# Fitting a nanobody to the helices of MntR

A protein surface that mixes greasy and charged groups poses a double problem: a binder must cover the nonpolar patches without stranding the charges between them. This site on MntR, a transcriptional regulator from Bacillota, was such a surface, with aliphatic, aromatic, acidic and basic side chains projecting from neighbouring helices.

Target sequence: MTINESVENYLETILILSQKSPIVRSIDIATELNFKKSSVSVAMKNLREKEYITMTNEGYIHLTEAGQKIANMVYEKHTFLSGWLENLGVNDKTAAEDACRIEHVISNESFEAIKKYVNKNTRNINL

Starting nanobody: QVQLVESGGGLVQPGGSLRLSCAASGFTLRTYLMGWFRQDPGKEREFVAALLAGYDVGAYADSVKGRFTISRDNAKNTLYLQMNNPKPEDTAVYYCARKAGYGISYSPEDYGYWGQGTQVTVSS

This is the structural model for those sequences.
């Protein structure tokens, strides 16, 4: 896992957990990812230094605007790629797994090009 | 063509339960952010619950947390809303909806496809 992939994985996880609970702590992230608390603690320090998250005195984690932007982009890549692969005939389990592999390594330029092409060629709203 | 068809509405007693269904056709439900919304006569649609695309994570309005559960059956391409311990204030027309575009939002304005709704009435 590259440094960028690790950062993206943590930020997406924080985004997803924040949808089910207003409170996200390092332990929630560690439990979700099945990672050691010490590894997550180091990762949270790194994300704070990059200004992708803030932490309250109680240890509550919040995405900054910058962190939210990254997390939203990863979420979009996952959902688009998974859906696209399913439309091409890939079964749902494989599509989700492969989307997860692709979303962290594909450049934004390539992703936007694919998205534009697919939307142009598969939109059903025109009539 | 994208279609959403709600069912399962009706009359329910306070403290009872009711399960709403939303049959989806023309798309794979699991890969989209799906939501339940409700509307009283003369009022705007309000968010009830949403199920994130590609994840088993539900988000809920505060008024229904702990009582309602959103879920889906991928084999049936169907979304559910389990309504436990309903209250009279839960009386409304309930709509199933699909998010337009990408990202996460619970605002009805960001949903592009809607069912025709199913009435839920909680007796007093």

Residues are numbered sequentially along each chain, not by an antibody scheme. All structures and effects on binding were computed from predicted models of the interface, not measured. Each round mutated the running best, initially the starting nanobody, and was compared with it.

## Round 1: Y55L + Y102E

With Y55L + Y102E, the nanobody was predicted to bind far worse, and the pair was discarded. In CDR2, Y55 had hydrogen-bonded to target E12 and rested against I16, Y75 and H78. In CDR3, Y102 had covered target E76 and F80. The variant could not be placed reliably. Leucine cannot make the hydrogen bond, and glutamate may have been repelled by E76, but their effects could not be separated.

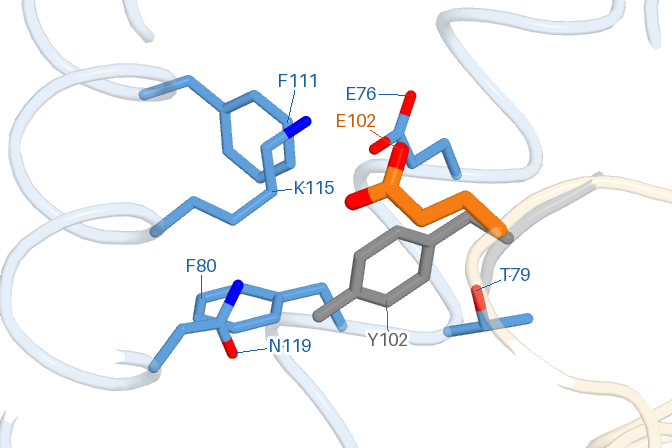
Y102E overlaid on the earlier pose near target E76, F80 and K115, with the old side chain gray, the new one orange and target residues blue. Here and below, any dashes link polar atoms that lie close in one sampled model; the description keeps to bonds found in a majority of the models.

## Round 2: D56G

D56G was expected to reduce affinity sharply and was dropped. This CDR2 aspartate had no consistent contact with MntR, yet the variant lacked a dependable binding pose. Contacts did not explain the result; a flexible glycine may have unsettled the loop.

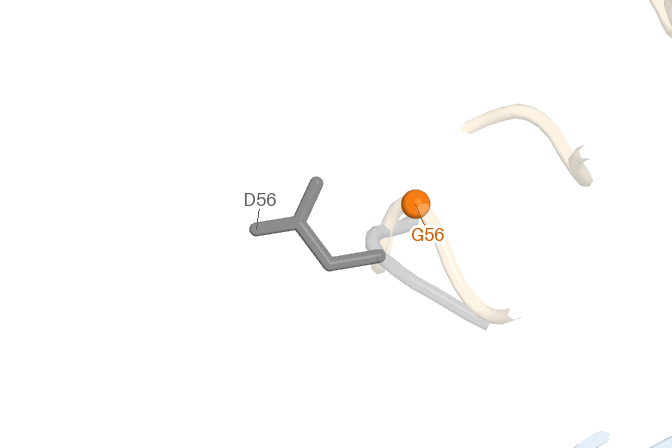
D56G overlaid on the earlier pose, with no target residue near enough to draw.

## Round 3: Y55G

The Y55G variant was predicted to bind much worse and was set aside. No trustworthy pose emerged. Glycine removed both the hydroxyl that reached target E12 and the ring that met I16, Y75 and H78, suggesting that this spot needed filling, although added loop flexibility could also have contributed.

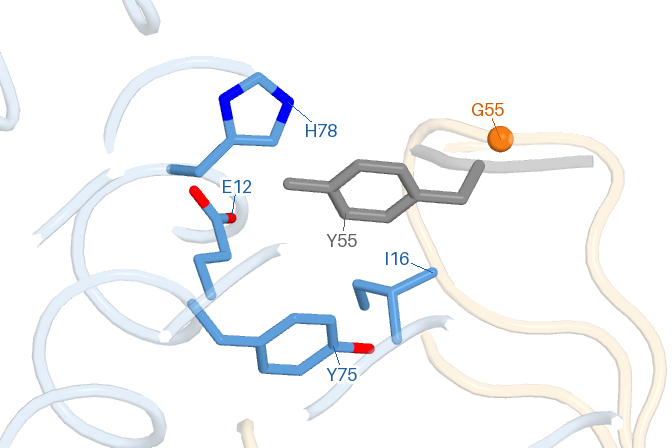
Y55G overlaid on the earlier pose beside target E12, I16, Y75 and H78.

## Round 4: R30I + L52A

Combining R30I + L52A brought a large expected loss of affinity, so neither was kept. In CDR1, R30 had formed a salt bridge with target E86 and lain against D92; in CDR2, L52 had nestled against target I16 and Q19. The variant's placement was uncertain. Losing the charge, shortening the hydrophobic side chain, or both could have been responsible.

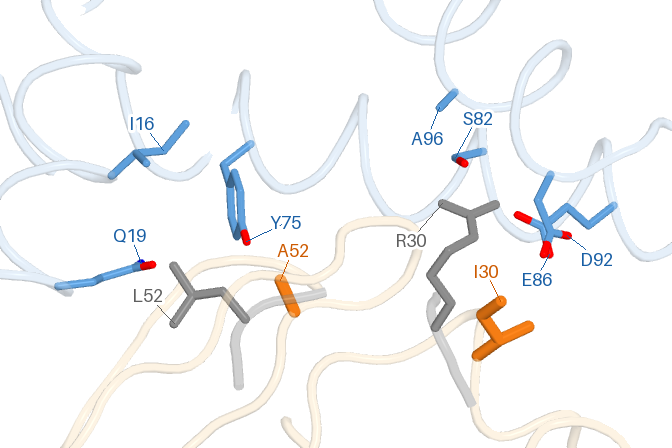
R30I + L52A with target I16, Q19, E86 and D92.

## Round 5: T28K

T28K was predicted to improve binding and became the running best. The CDR1 threonine had only grazed target E86, whereas lysine formed a salt bridge with it. The likely advantage was a positive charge on a side chain long enough to reach the carboxylate.

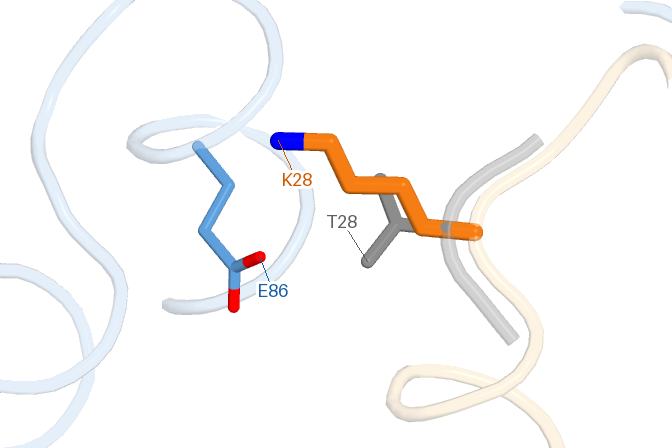
T28K beside target E86.

## Round 6: Y32L

Y32L left predicted affinity essentially unchanged and was not adopted. The CDR1 tyrosine had brushed target N126, while leucine made no lasting contact. Binder Y102 also lost a contact it had been making with target K115. Apparently neither interaction counted for much here.

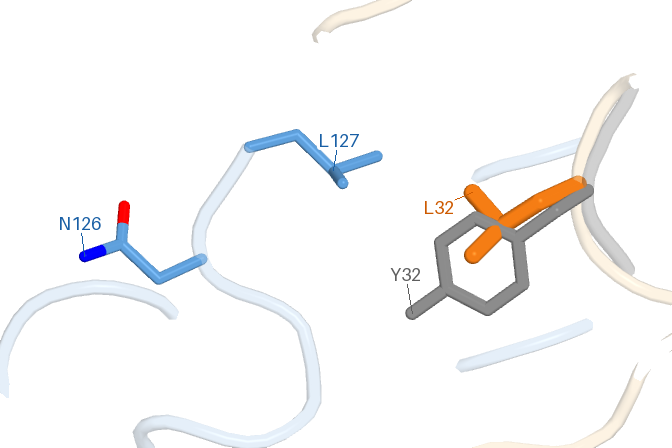
Y32L near target N126 and L127.

## Round 7: G103W

The G103W variant was expected to bind about as well as the running best, which stayed in place. Glycine and tryptophan alike only skimmed target Y75. This CDR3 position seemed to have room for a large ring but little surface for it to bury.

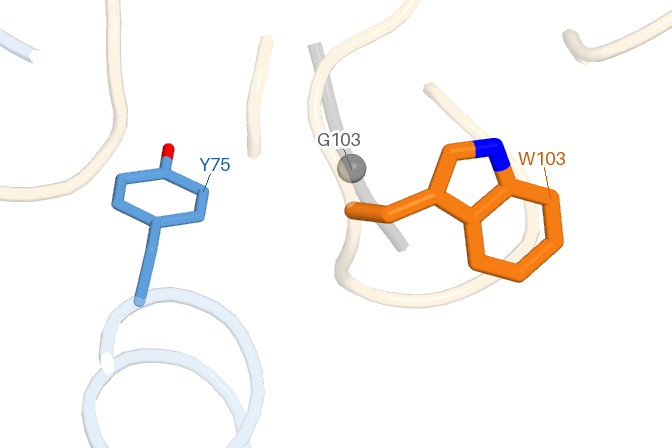
G103W next to target Y75.

## Round 8: F27Y + R30Y

F27Y + R30Y lowered the expected affinity and was rejected. Neither residue at CDR1 position 27 engaged MntR consistently. In the running best, R30 formed salt bridges with target E86 and D92; tyrosine instead lay against E86 and hydrogen-bonded to it. Lost charge pairing was one possible cause, but an effect of F27Y on the loop was another.

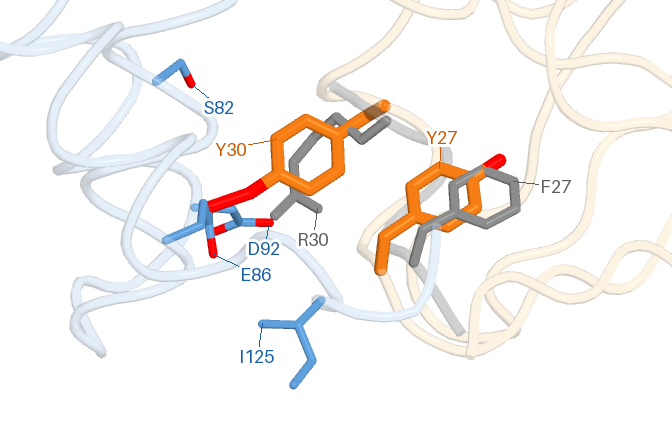
F27Y + R30Y with target S82, E86, D92 and I125.

## Round 9: T31F

With T31F, binding was predicted to be worse, and threonine was retained. In CDR1, it had sat against target G83, whereas phenylalanine leaned on E86. Glycine lets a small partner approach a helix closely; the ring probably gave up that fit and offered the carboxylate no hydrogen bond in return.

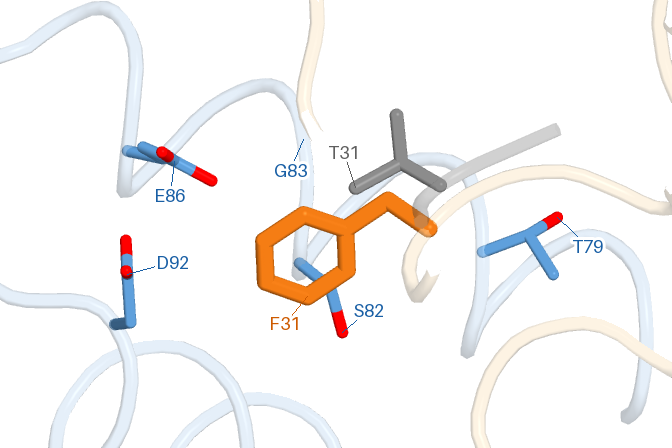
T31F beside target G83 and E86.

## Round 10: Y32H

Y32H made no appreciable difference to expected affinity and was not carried forward. Histidine settled against target L127, replacing the tyrosine's glancing contact with N126. As in round 6, contact with the end of the target chain appeared to matter little.

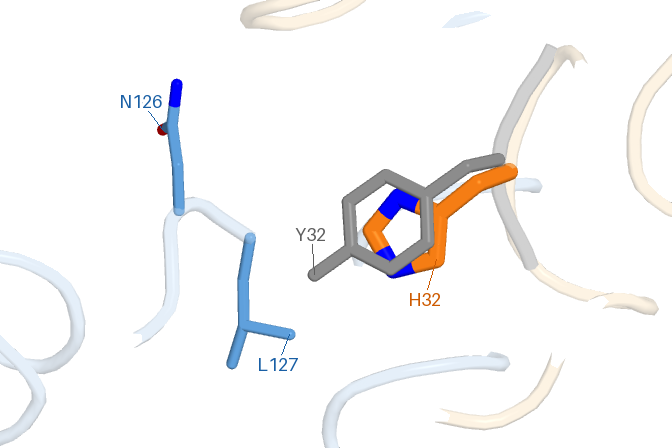
Y32H near target N126 and L127.

## Round 11: L52T + R98H

The L52T + R98H variant was predicted to bind far worse and was abandoned. Binder L52 had lain against target I16 and Q19, while R98 in CDR3 had only brushed N126. No reliable pose remained. As in round 4, a smaller residue at 52 accompanied a large loss, hinting that leucine's nonpolar bulk mattered, but both rounds included a second mutation.

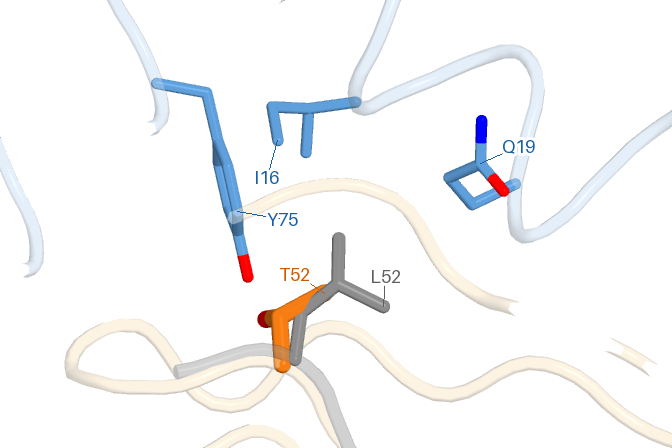
L52T overlaid on the earlier pose near target I16, Q19 and Y75.

## Round 12: R30H

Predicted binding held roughly steady with R30H, so arginine stayed. Histidine rested against target E86 and hydrogen-bonded to it, replacing the salt bridges to E86 and D92. Those bridges therefore seemed dispensable, at least with binder K28 present. Tyrosine had made similar contacts in round 8, so that loss may have reflected its larger ring or the accompanying F27Y.

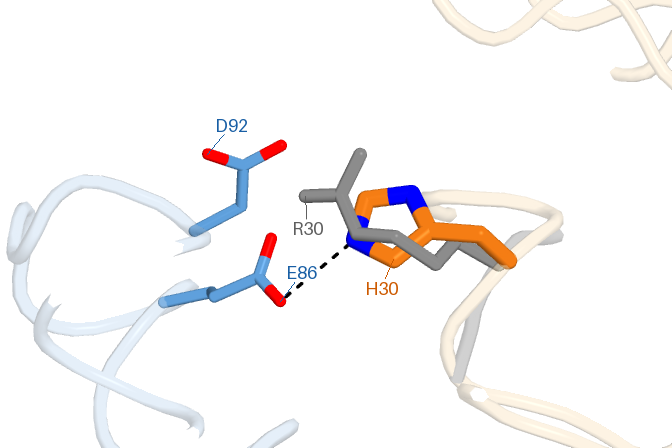
R30H beside target E86 and D92.

## Round 13: Y55R

Y55R was expected to enhance affinity and joined T28K in the running best. The tyrosine's hydrogen bond to target E12 became a salt bridge, and arginine kept the contact with I16, though not those with Y75 and H78. Elsewhere, binder K28 gained a hydrogen bond to the backbone of target E86, and binder Y102 met target T79 as binder A53 left it. Together with the leucine and glycine variants, this suggested that position 55 suited a long side chain with a polar tip for E12, preferably a positive one.

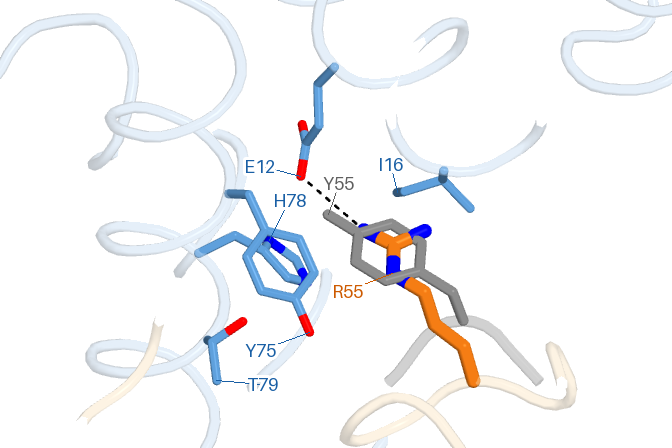
Y55R with target E12, I16, Y75 and H78.

## Round 14: K28T

The reversion K28T was predicted to weaken binding, and lysine was kept. Its hydrogen bond to the backbone of target E86 disappeared, leaving threonine in marginal contact with N87. This agreed with round 5: lysine's reach appeared useful whether it met the side chain or the backbone of E86.

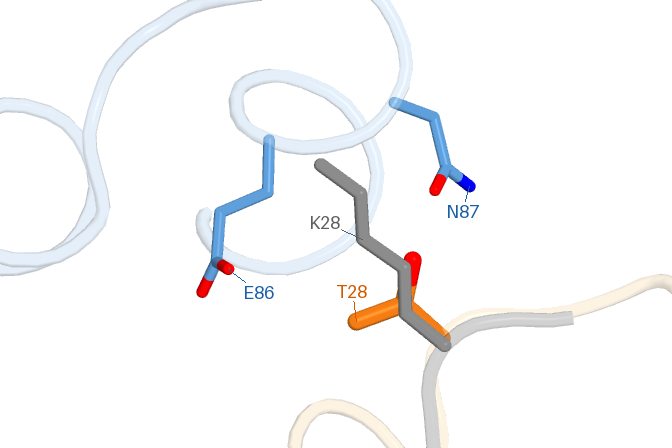
K28T near target E86 and N87.

## Round 15: G58L

G58L caused a steep fall in expected affinity and was discarded. The CDR2 glycine had made only fleeting contact with target Q19 and K20, and the variant had no well-defined pose. So little contact could not explain the loss; the loop may have needed glycine's small size or backbone freedom.

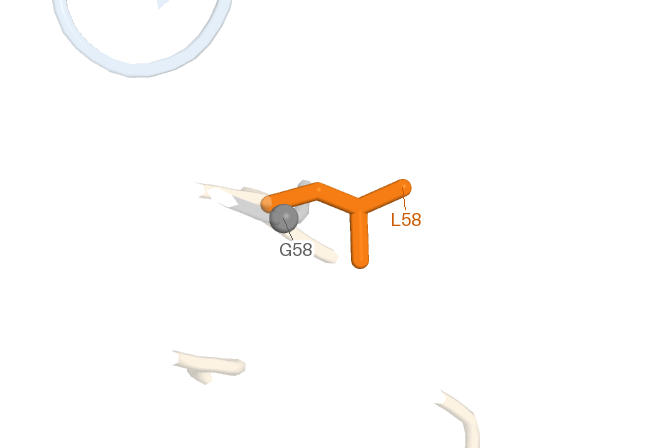
G58L overlaid on the earlier pose, with no target residue within drawing range.

## Round 16: G26L + Y106N

For G26L + Y106N, the prediction was much worse binding, and the running best stood. In CDR1, G26 had grazed target N124 and I125; in CDR3, Y106 had hydrogen-bonded to target Q19. The variant could not be positioned with confidence. Asparagine may have been too short to reach Q19, or leucine may have distorted CDR1.

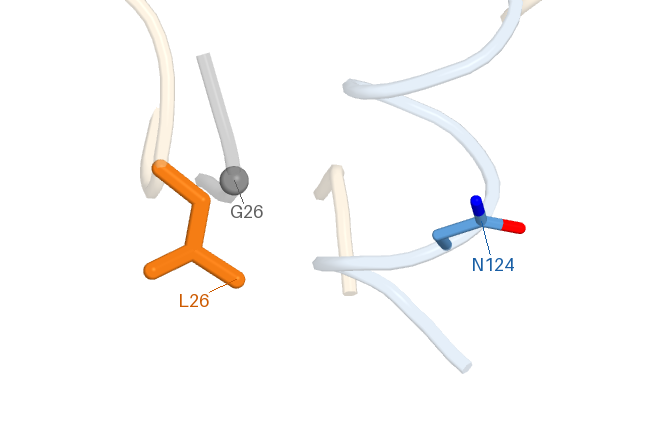
G26L near target N124.

## Round 17: L33Q + G54H

L33Q + G54H was predicted to bind better, and both mutations entered the running best. Neither residue at CDR1 position 33 made sustained contact with MntR, nor had G54 in CDR2. The new histidine lay against target T79 and S82 and hydrogen-bonded to the T79 backbone and to E86. A compact polar ring plausibly suited this stretch of helix, although an indirect contribution from L33Q could not be excluded.

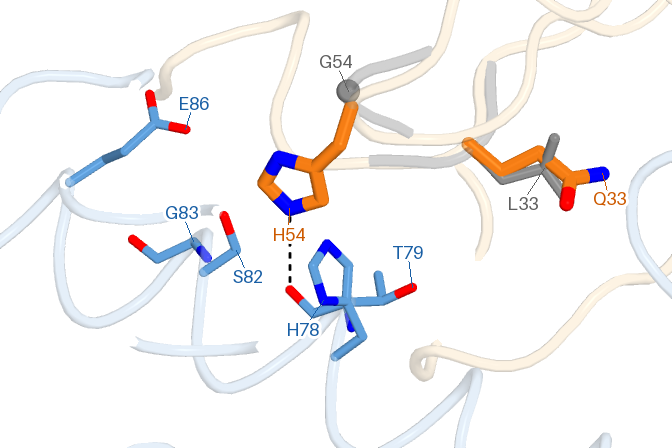
L33Q + G54H with target T79, S82 and E86.

## The final design

The best design overall carried T28K + L33Q + G54H + Y55R. Its interface was modelled with confidence, and it was predicted to bind far better than the starting nanobody.

Final sequence: QVQLVESGGGLVQPGGSLRLSCAASGFKLRTYQMGWFRQDPGKEREFVAALLAHRDVGAYADSVKGRFTISRDNAKNTLYLQMNNPKPEDTAVYYCARKAGYGISYSPEDYGYWGQGTQVTVSS

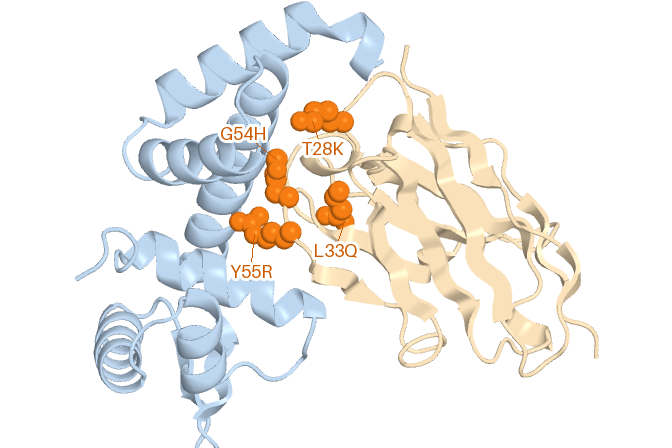
The final complex, with the target pale blue, the binder pale orange and side chains that differ from the start shown as orange spheres.

## What MntR wants from a binder

The predictions favored long, positive side chains facing the target's acids: binder R55 at E12 and binder K28 at E86. Binder R30 also paired with E86, although histidine served about as well. They favored a snug fit along the helix from target T79 to E86, with a small residue at binder 31 and, probably, histidine at 54.

The rest of the modelled interface relied on aliphatic and aromatic side chains. Binder L52, V57 and I104 covered the patch around target L15, I16, Q19, K20 and Y75; binder Y102 lay over E76, T79 and F80; and binder Y106 hydrogen-bonded to Q19. None was mutated alone, so their individual worth remained uncertain.

The predictions argued against stripping the side chain from binder 55, placing a bulky ring at 31, or disturbing D56 and G58, which appeared to support CDR2 despite making little contact. Shrinking binder 52 or 106, or making 102 acidic, was suspect only from paired mutations. The changes tried at binder 32 and 103 offered no expected gain.